# Shaping a nanobody against an IrrE-like domain

A glutamate flanked by two histidines, in the HExxH pattern familiar from zinc peptidases, was the most distinctive residue of this site. It belonged to the target, an IrrE N-terminal-like domain-containing protein from Bifidobacterium, and the binder was a 121-residue nanobody. All structures and outcomes here came from prediction rather than measurement.

Target sequence: MIDIESLAWTWARVVTLPMEVGIQGAFDRDTSTIFLADDLSDVQRSCVLAHEISHAKHRDHGCYGHGSPMERRADMDAARLLINPFEYAAAEVVCDNAIWLARELNVMPYIVHAYREWLYEHPEKANNLCRFDYF

Starting nanobody: QVQLVESGGALVQPGGSLRLSCAASGFTVRNYNMRWYRQAPGKEREWVAYITARSGITSYEDSVKGRFTISRDDARNTVYLQMNSLKPEDTAVYYCAKLEITRSSLQVSSWGQGTQVTVSS

Numbering is sequential along each chain and follows no antibody scheme.

In the starting model, binder R35 in CDR1 formed a salt bridge with target D28, while the framework residues Y37 and W47 met target D30 and T31. CDR2 rested against target L17, T31 and F35. In CDR3, binder S104 paired its backbone with that of target F27, and the residues around it touched the target loop from G62 to H66.

## 1. R to G at position 103 and Q to D at position 107

Upon these two CDR3 mutations, the complex was predicted to form more readily than with the starting nanobody. Binder R103 had lain against target Y64, G65 and H66, with a hydrogen bond to H66, whereas glycine only grazed that loop. Binder Q107 had made little contact, but aspartate hydrogen-bonded to the backbone of target G62. Binder I101 also gained packing against target A26.

A more flexible CDR3 may have settled better into the site, though neither mutation was tested alone. Both were carried forward.

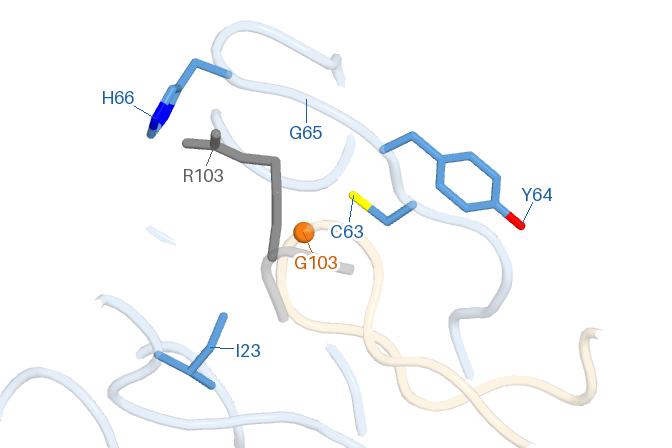
R to G at binder position 103 near target Y64, G65 and H66, with the old side chain in gray, the new residue in orange and target residues in blue. Dashes in these pictures mark polar contacts in a single prediction; the description keeps to bonds found in a majority of the models.

## 2. I to M at position 101

With this CDR3 mutation, the binder was predicted to grip the target far worse than the best design so far. Binder I101 had packed against target I23 and A26, but the methionine variant could not be placed reliably on the target. Both side chains are hydrophobic, so the stiffer, branched shape of isoleucine probably mattered. Isoleucine stayed.

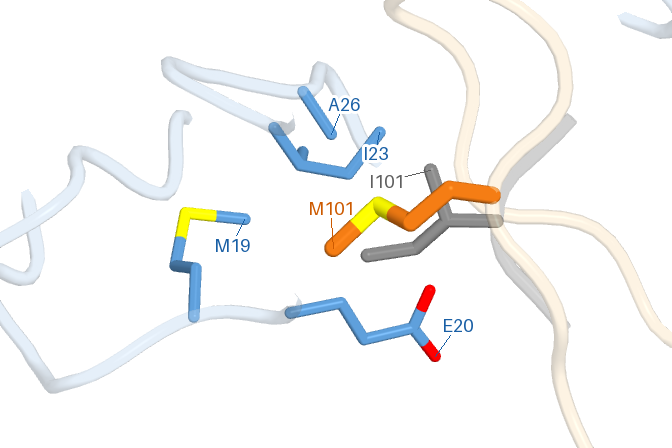
I to M at binder position 101, with target M19, E20, I23 and A26.

## 3. R to K at position 35 and D to S at position 107

This variant, altered in CDR1 and CDR3, was computed to bind far more weakly than the best design so far. Binder R35 had paired with target D28, and binder D107 had bonded to the backbone of target G62. No dependable model of the new complex emerged.

Lysine keeps the positive charge but lacks the flat, forked group with which arginine engages a carboxylate. That was one possible cause, although the paired mutations left the question open. Neither was kept.

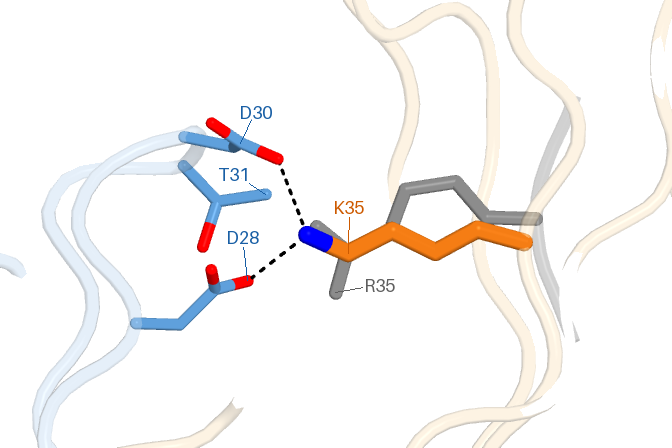
R to K at binder position 35, with target D28, D30 and T31.

## 4. S to E at position 104

Upon this CDR3 mutation, the modelled complex formed less readily. Binder S104 had hydrogen-bonded to target H55 and E71. Glutamate preserved the backbone pairing with target F27 and bonded to target H51, but brought its negative charge close to target E52 and E71. Contacts from binder I57 to target L17 and from binder D107 to target G62 also disappeared.

The pocket seemed to suit a small, neutral hydroxyl better than a long, charged side chain, and serine was retained.

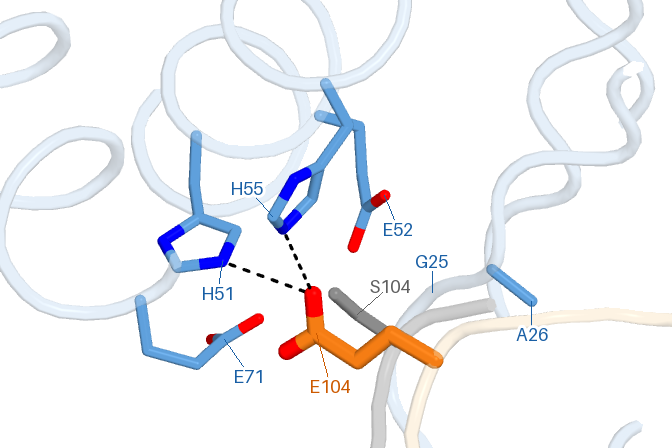
S to E at binder position 104, with target H51, E52, H55 and E71.

## 5. D to G at position 107

With glycine at this CDR3 position, the predicted grip was about the same. The hydrogen bond to the backbone of target G62 gave way to a glancing contact. Meanwhile, binder S55 came to rest on target P18, and the backbone of binder G103 bonded to target H55.

Either the aspartate's bond was worth little or the new contacts made up for it. The best design so far kept D107.

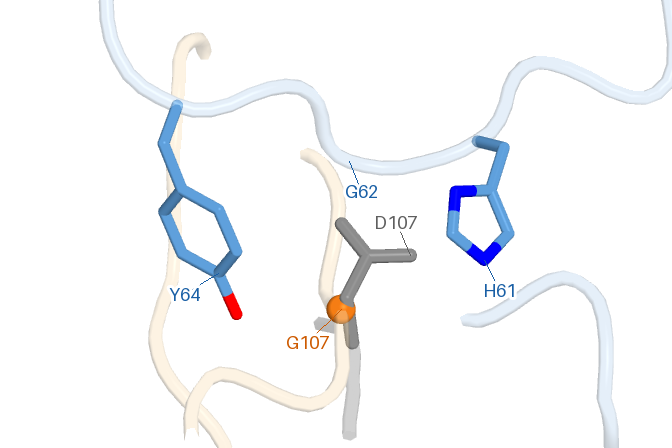
D to G at binder position 107, with target H61, G62 and Y64.

## 6. N to F at position 33

This CDR1 variant was predicted to bind more strongly than the best design so far. Binder N33 had made no lasting contact, whereas phenylalanine reached target F35 on a strand. The backbone of binder S104 also gained a hydrogen bond to target Y64.

Covering one aromatic ring with another hides nonpolar surface from water, which plausibly explained the gain. The mutation was carried forward.

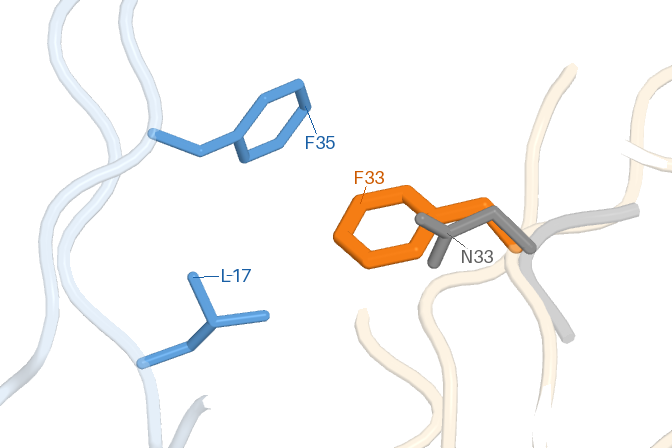
N to F at binder position 33, with target L17 and F35.

## 7. S to G at position 55 and S to D at position 59

Upon these CDR2 mutations, the complex was expected to form about as readily as before. Binder S55 had brushed target L17 and P18, and glycine brushed only P18. Binder D59 turned a faint contact with target R13 into a salt bridge, while binder R54 gained packing against target P18.

The added contacts brought no clear benefit, perhaps because a salt bridge must first pay for stripping water from both charges. Neither mutation was adopted.

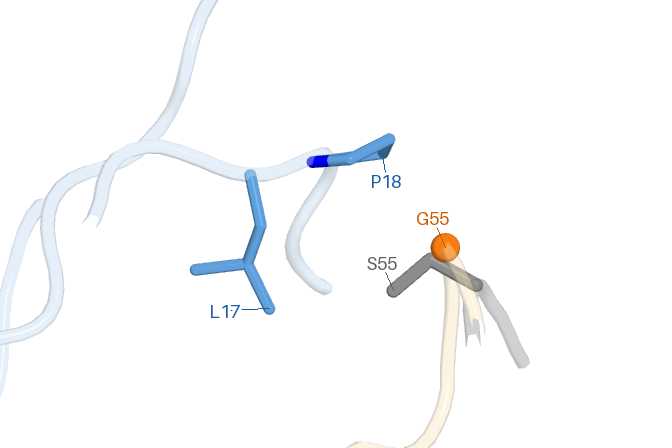
S to G at binder position 55, with target L17 and P18.

## 8. R to F at position 35

With this CDR1 mutation, the computed grip was far worse. Phenylalanine could not supply the salt bridge that binder R35 had made with target D28, and the variant found no trustworthy position on the target.

This single mutation isolated the importance of binder position 35. Together with variant 3, it suggested that the acidic patch at target D28 and D30 favored arginine in particular. Arginine stayed.

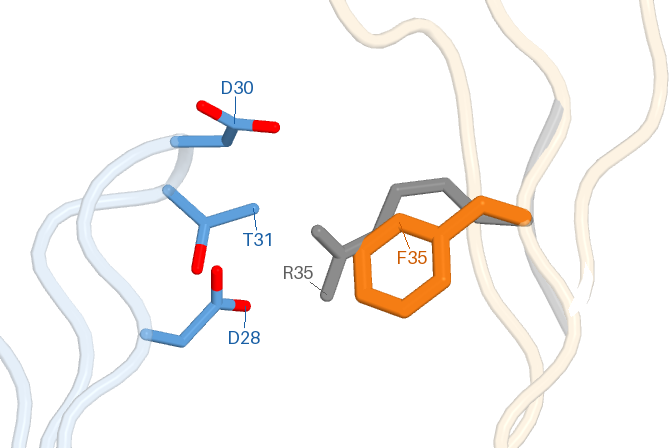
R to F at binder position 35, with the variant laid onto the earlier design's pose beside target D28, D30 and T31.

## 9. F to W at position 33 and S to L at position 105

This variant, changed in CDR1 and CDR3, was modelled as binding more strongly than the best design so far. Binder F33 had touched only target F35. Tryptophan kept that contact, spread onto target L17 and M19, and hydrogen-bonded to target E20, as its ring NH allows.

Binder S105 had bonded to the backbone of target G62 and leaned on target Y64. Leucine instead nestled among target F27, H55, D60, H61, G62 and M70. Elsewhere, CDR2 traded its packing on target L17 for contacts with target P18 and E20, and binder S104 gained a hydrogen bond to target E52.

Both larger side chains appeared to fill available space, though their contributions could not be separated. Both were carried forward.

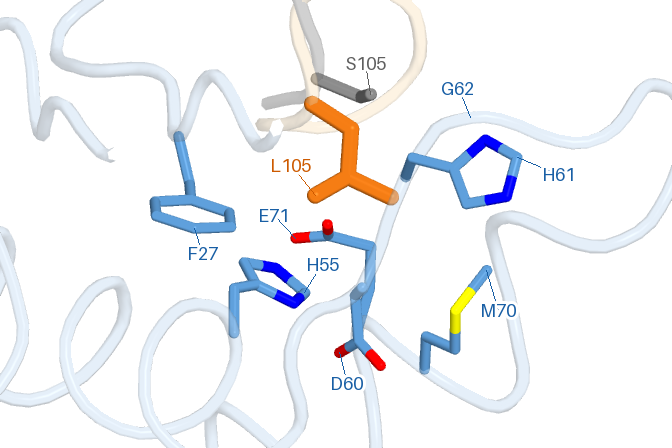
S to L at binder position 105, with target F27, H55, D60, H61, G62 and M70.

## 10. L to K at position 106 and V to F at position 108

Upon these CDR3 mutations, the complex was predicted to form far less readily. Binder L106 had paired its backbone with target F27 and packed against target D28 and F35, while lysine merely skimmed target G62. Binder V108 had made only light contacts, and phenylalanine made none that persisted.

Binder I101 also lost target A26, and binder S104 lost its bonds to target H51 and E52. Such scattered losses suggested that CDR3 had been displaced, by either mutation or by both. The pair was dropped.

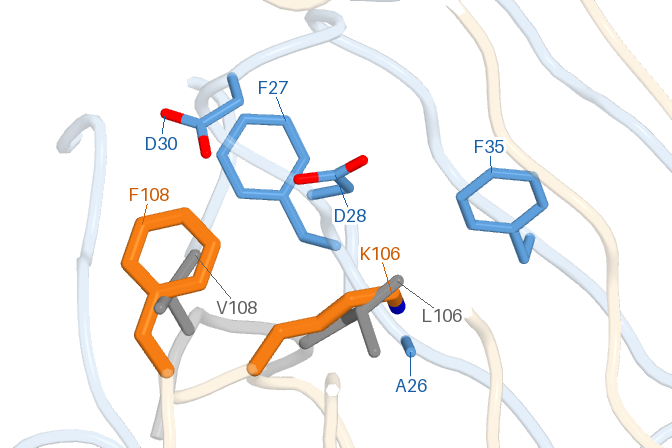
L to K at binder position 106 and V to F at position 108, with target F27, D28, D30 and F35.

## 11. Y to V at position 50 and L to M at position 105

With these mutations in CDR2 and CDR3, the binder was expected to grip worse. Binder Y50 had rested on target F35, but the shorter valine had no stable partner. Methionine at binder position 105 kept target H55, D60 and H61 while losing F27, G62 and M70. Binder L106 also came away from target F35, and binder D107 stopped packing against target G62.

Packing thinned in two regions, and either could have caused the decline. Neither mutation was kept.

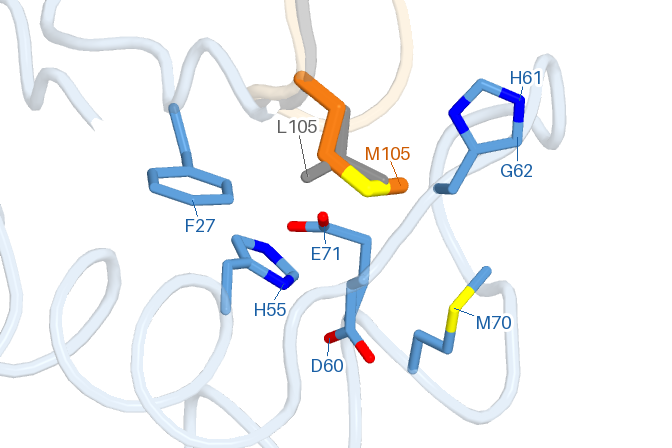
L to M at binder position 105, with target F27, H55, D60, H61, G62 and M70.

## 12. G to A at position 103 and D to P at position 107

This CDR3 variant was computed to bind more weakly than the best design so far. Binder G103 had scarcely reached target E71, whereas alanine packed against target G67 and E71. Binder D107, although near the like charge of target D30, had hydrogen-bonded to target H61 and the backbone of G62. Proline kept only packing against G62, and binder I101 lost target A26.

Both mutations restrict the backbone, so a stiffer loop may have fitted less well, and the missing hydrogen bonds may have added to the cost. Both were set aside.

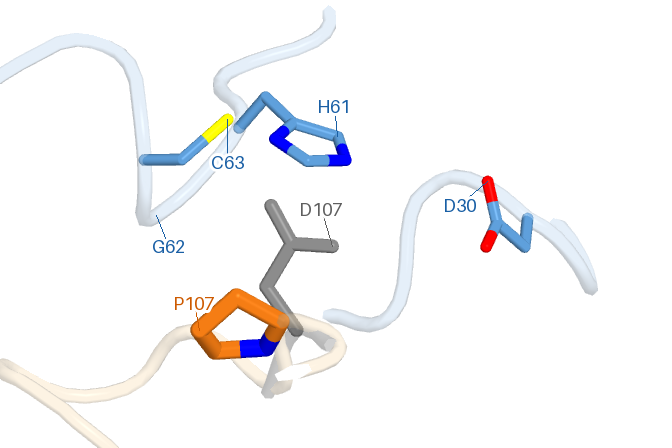
D to P at binder position 107, with target D30, H61, G62 and C63.

## 13. L to K at position 105

Upon this CDR3 mutation, the modelled complex formed less readily. Lysine retained most of leucine's neighbors and added a salt bridge with target E71. However, it lost contact with target F27, and binder D107 lost its hydrogen bond to target H61.

The salt bridge probably failed to repay the cost of burying a charge. Methionine had also lost target F27, hinting that leucine's branched shape suited this pocket. Leucine stayed.

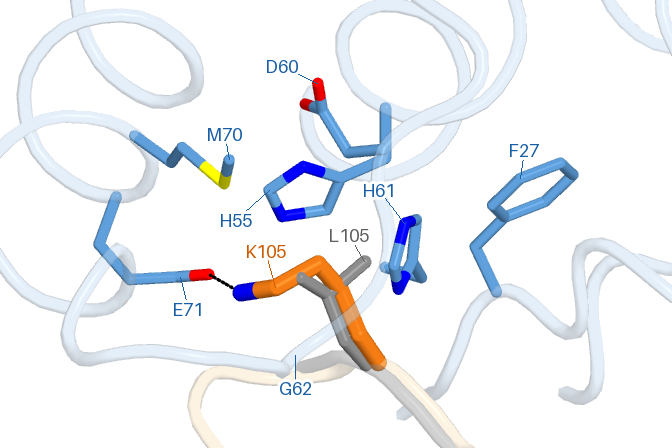
L to K at binder position 105, with target F27, H55, H61, M70 and E71.

## 14. S to I at position 55 and L to K at position 106

With these mutations in CDR2 and CDR3, the predicted grip was worse. Binder I55 packed against target P18, which serine had only grazed, but binder I57 lost that same contact. Binder K106 kept the backbone pairing with target F27 and the packing against D28, while exchanging contact with target F35 for a salt bridge with target E20.

Both variants carrying K106 thus lost target F35 and fared worse. That suggested a preference for a hydrophobic residue, although lysine was never tested alone at this position. Neither mutation was adopted.

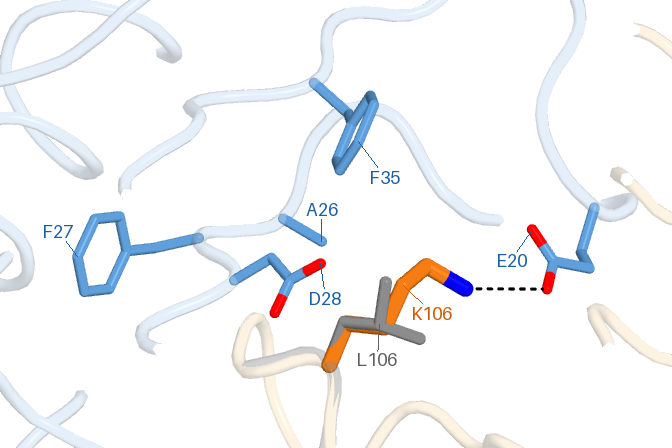
L to K at binder position 106, with target E20, F27, D28 and F35.

## 15. S to R at position 104 and L to H at position 105

This CDR3 variant was predicted to bind far more weakly than the best design so far. Binder S104 had hydrogen-bonded to target H51, E52, H55 and E71. Arginine kept the backbone pairing with target F27, packed against target H51 and E52, and formed a salt bridge with E52, but serine's wider network was gone. Binder H105 lost leucine's contacts with target F27, H61 and M70. Binder A53 and I101 also lost target E20 and A26, respectively.

Crowding at one position and poorer packing at the next may both have contributed. The pair was discarded.

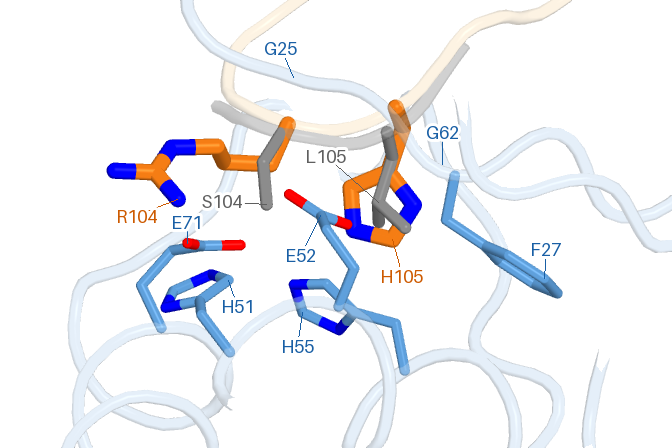
S to R at binder position 104 and L to H at position 105, with target F27, H51, E52, H55 and E71.

## The resulting design and the target's preferences

Variant 9 was the overall best and was predicted to bind far better than the start. It carried N to W at position 33, R to G at position 103, S to L at position 105 and Q to D at position 107, and its interface was modelled with confidence.

Final nanobody: QVQLVESGGALVQPGGSLRLSCAASGFTVRNYWMRWYRQAPGKEREWVAYITARSGITSYEDSVKGRFTISRDDARNTVYLQMNSLKPEDTAVYYCAKLEITGSLLDVSSWGQGTQVTVSS

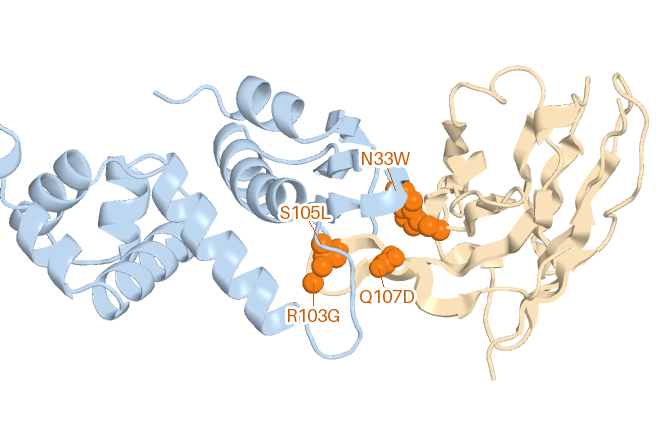
The whole final complex, with the target in pale blue, the binder in pale orange and the side chains that differ from the start as orange spheres.

The predictions favored a CDR3 that paired its backbone with target F27 through binder positions 104 and 106. Within that loop, they preferred isoleucine at 101 against target I23 and A26, a small serine at 104 among the target's histidines and glutamates, and leucine at 105 between target F27 and M70. Glycine at 103 and leucine at 106 were supported only by paired mutations, while 107 accepted either aspartate or glycine.

Outside CDR3, they favored arginine at binder position 35 opposite target D28 and a large aromatic residue at 33 over target F35, probably helped by tyrosine at 50. Framework Y37 and W47 contacted target D30 and T31 but were never varied.

The predictions argued against replacing binder R35, exchanging branched hydrophobic residues for methionine, and possibly stiffening CDR3. They also disfavored long, charged side chains at binder positions 104 to 106: every variant that placed one there fared worse, even when it gained a salt bridge.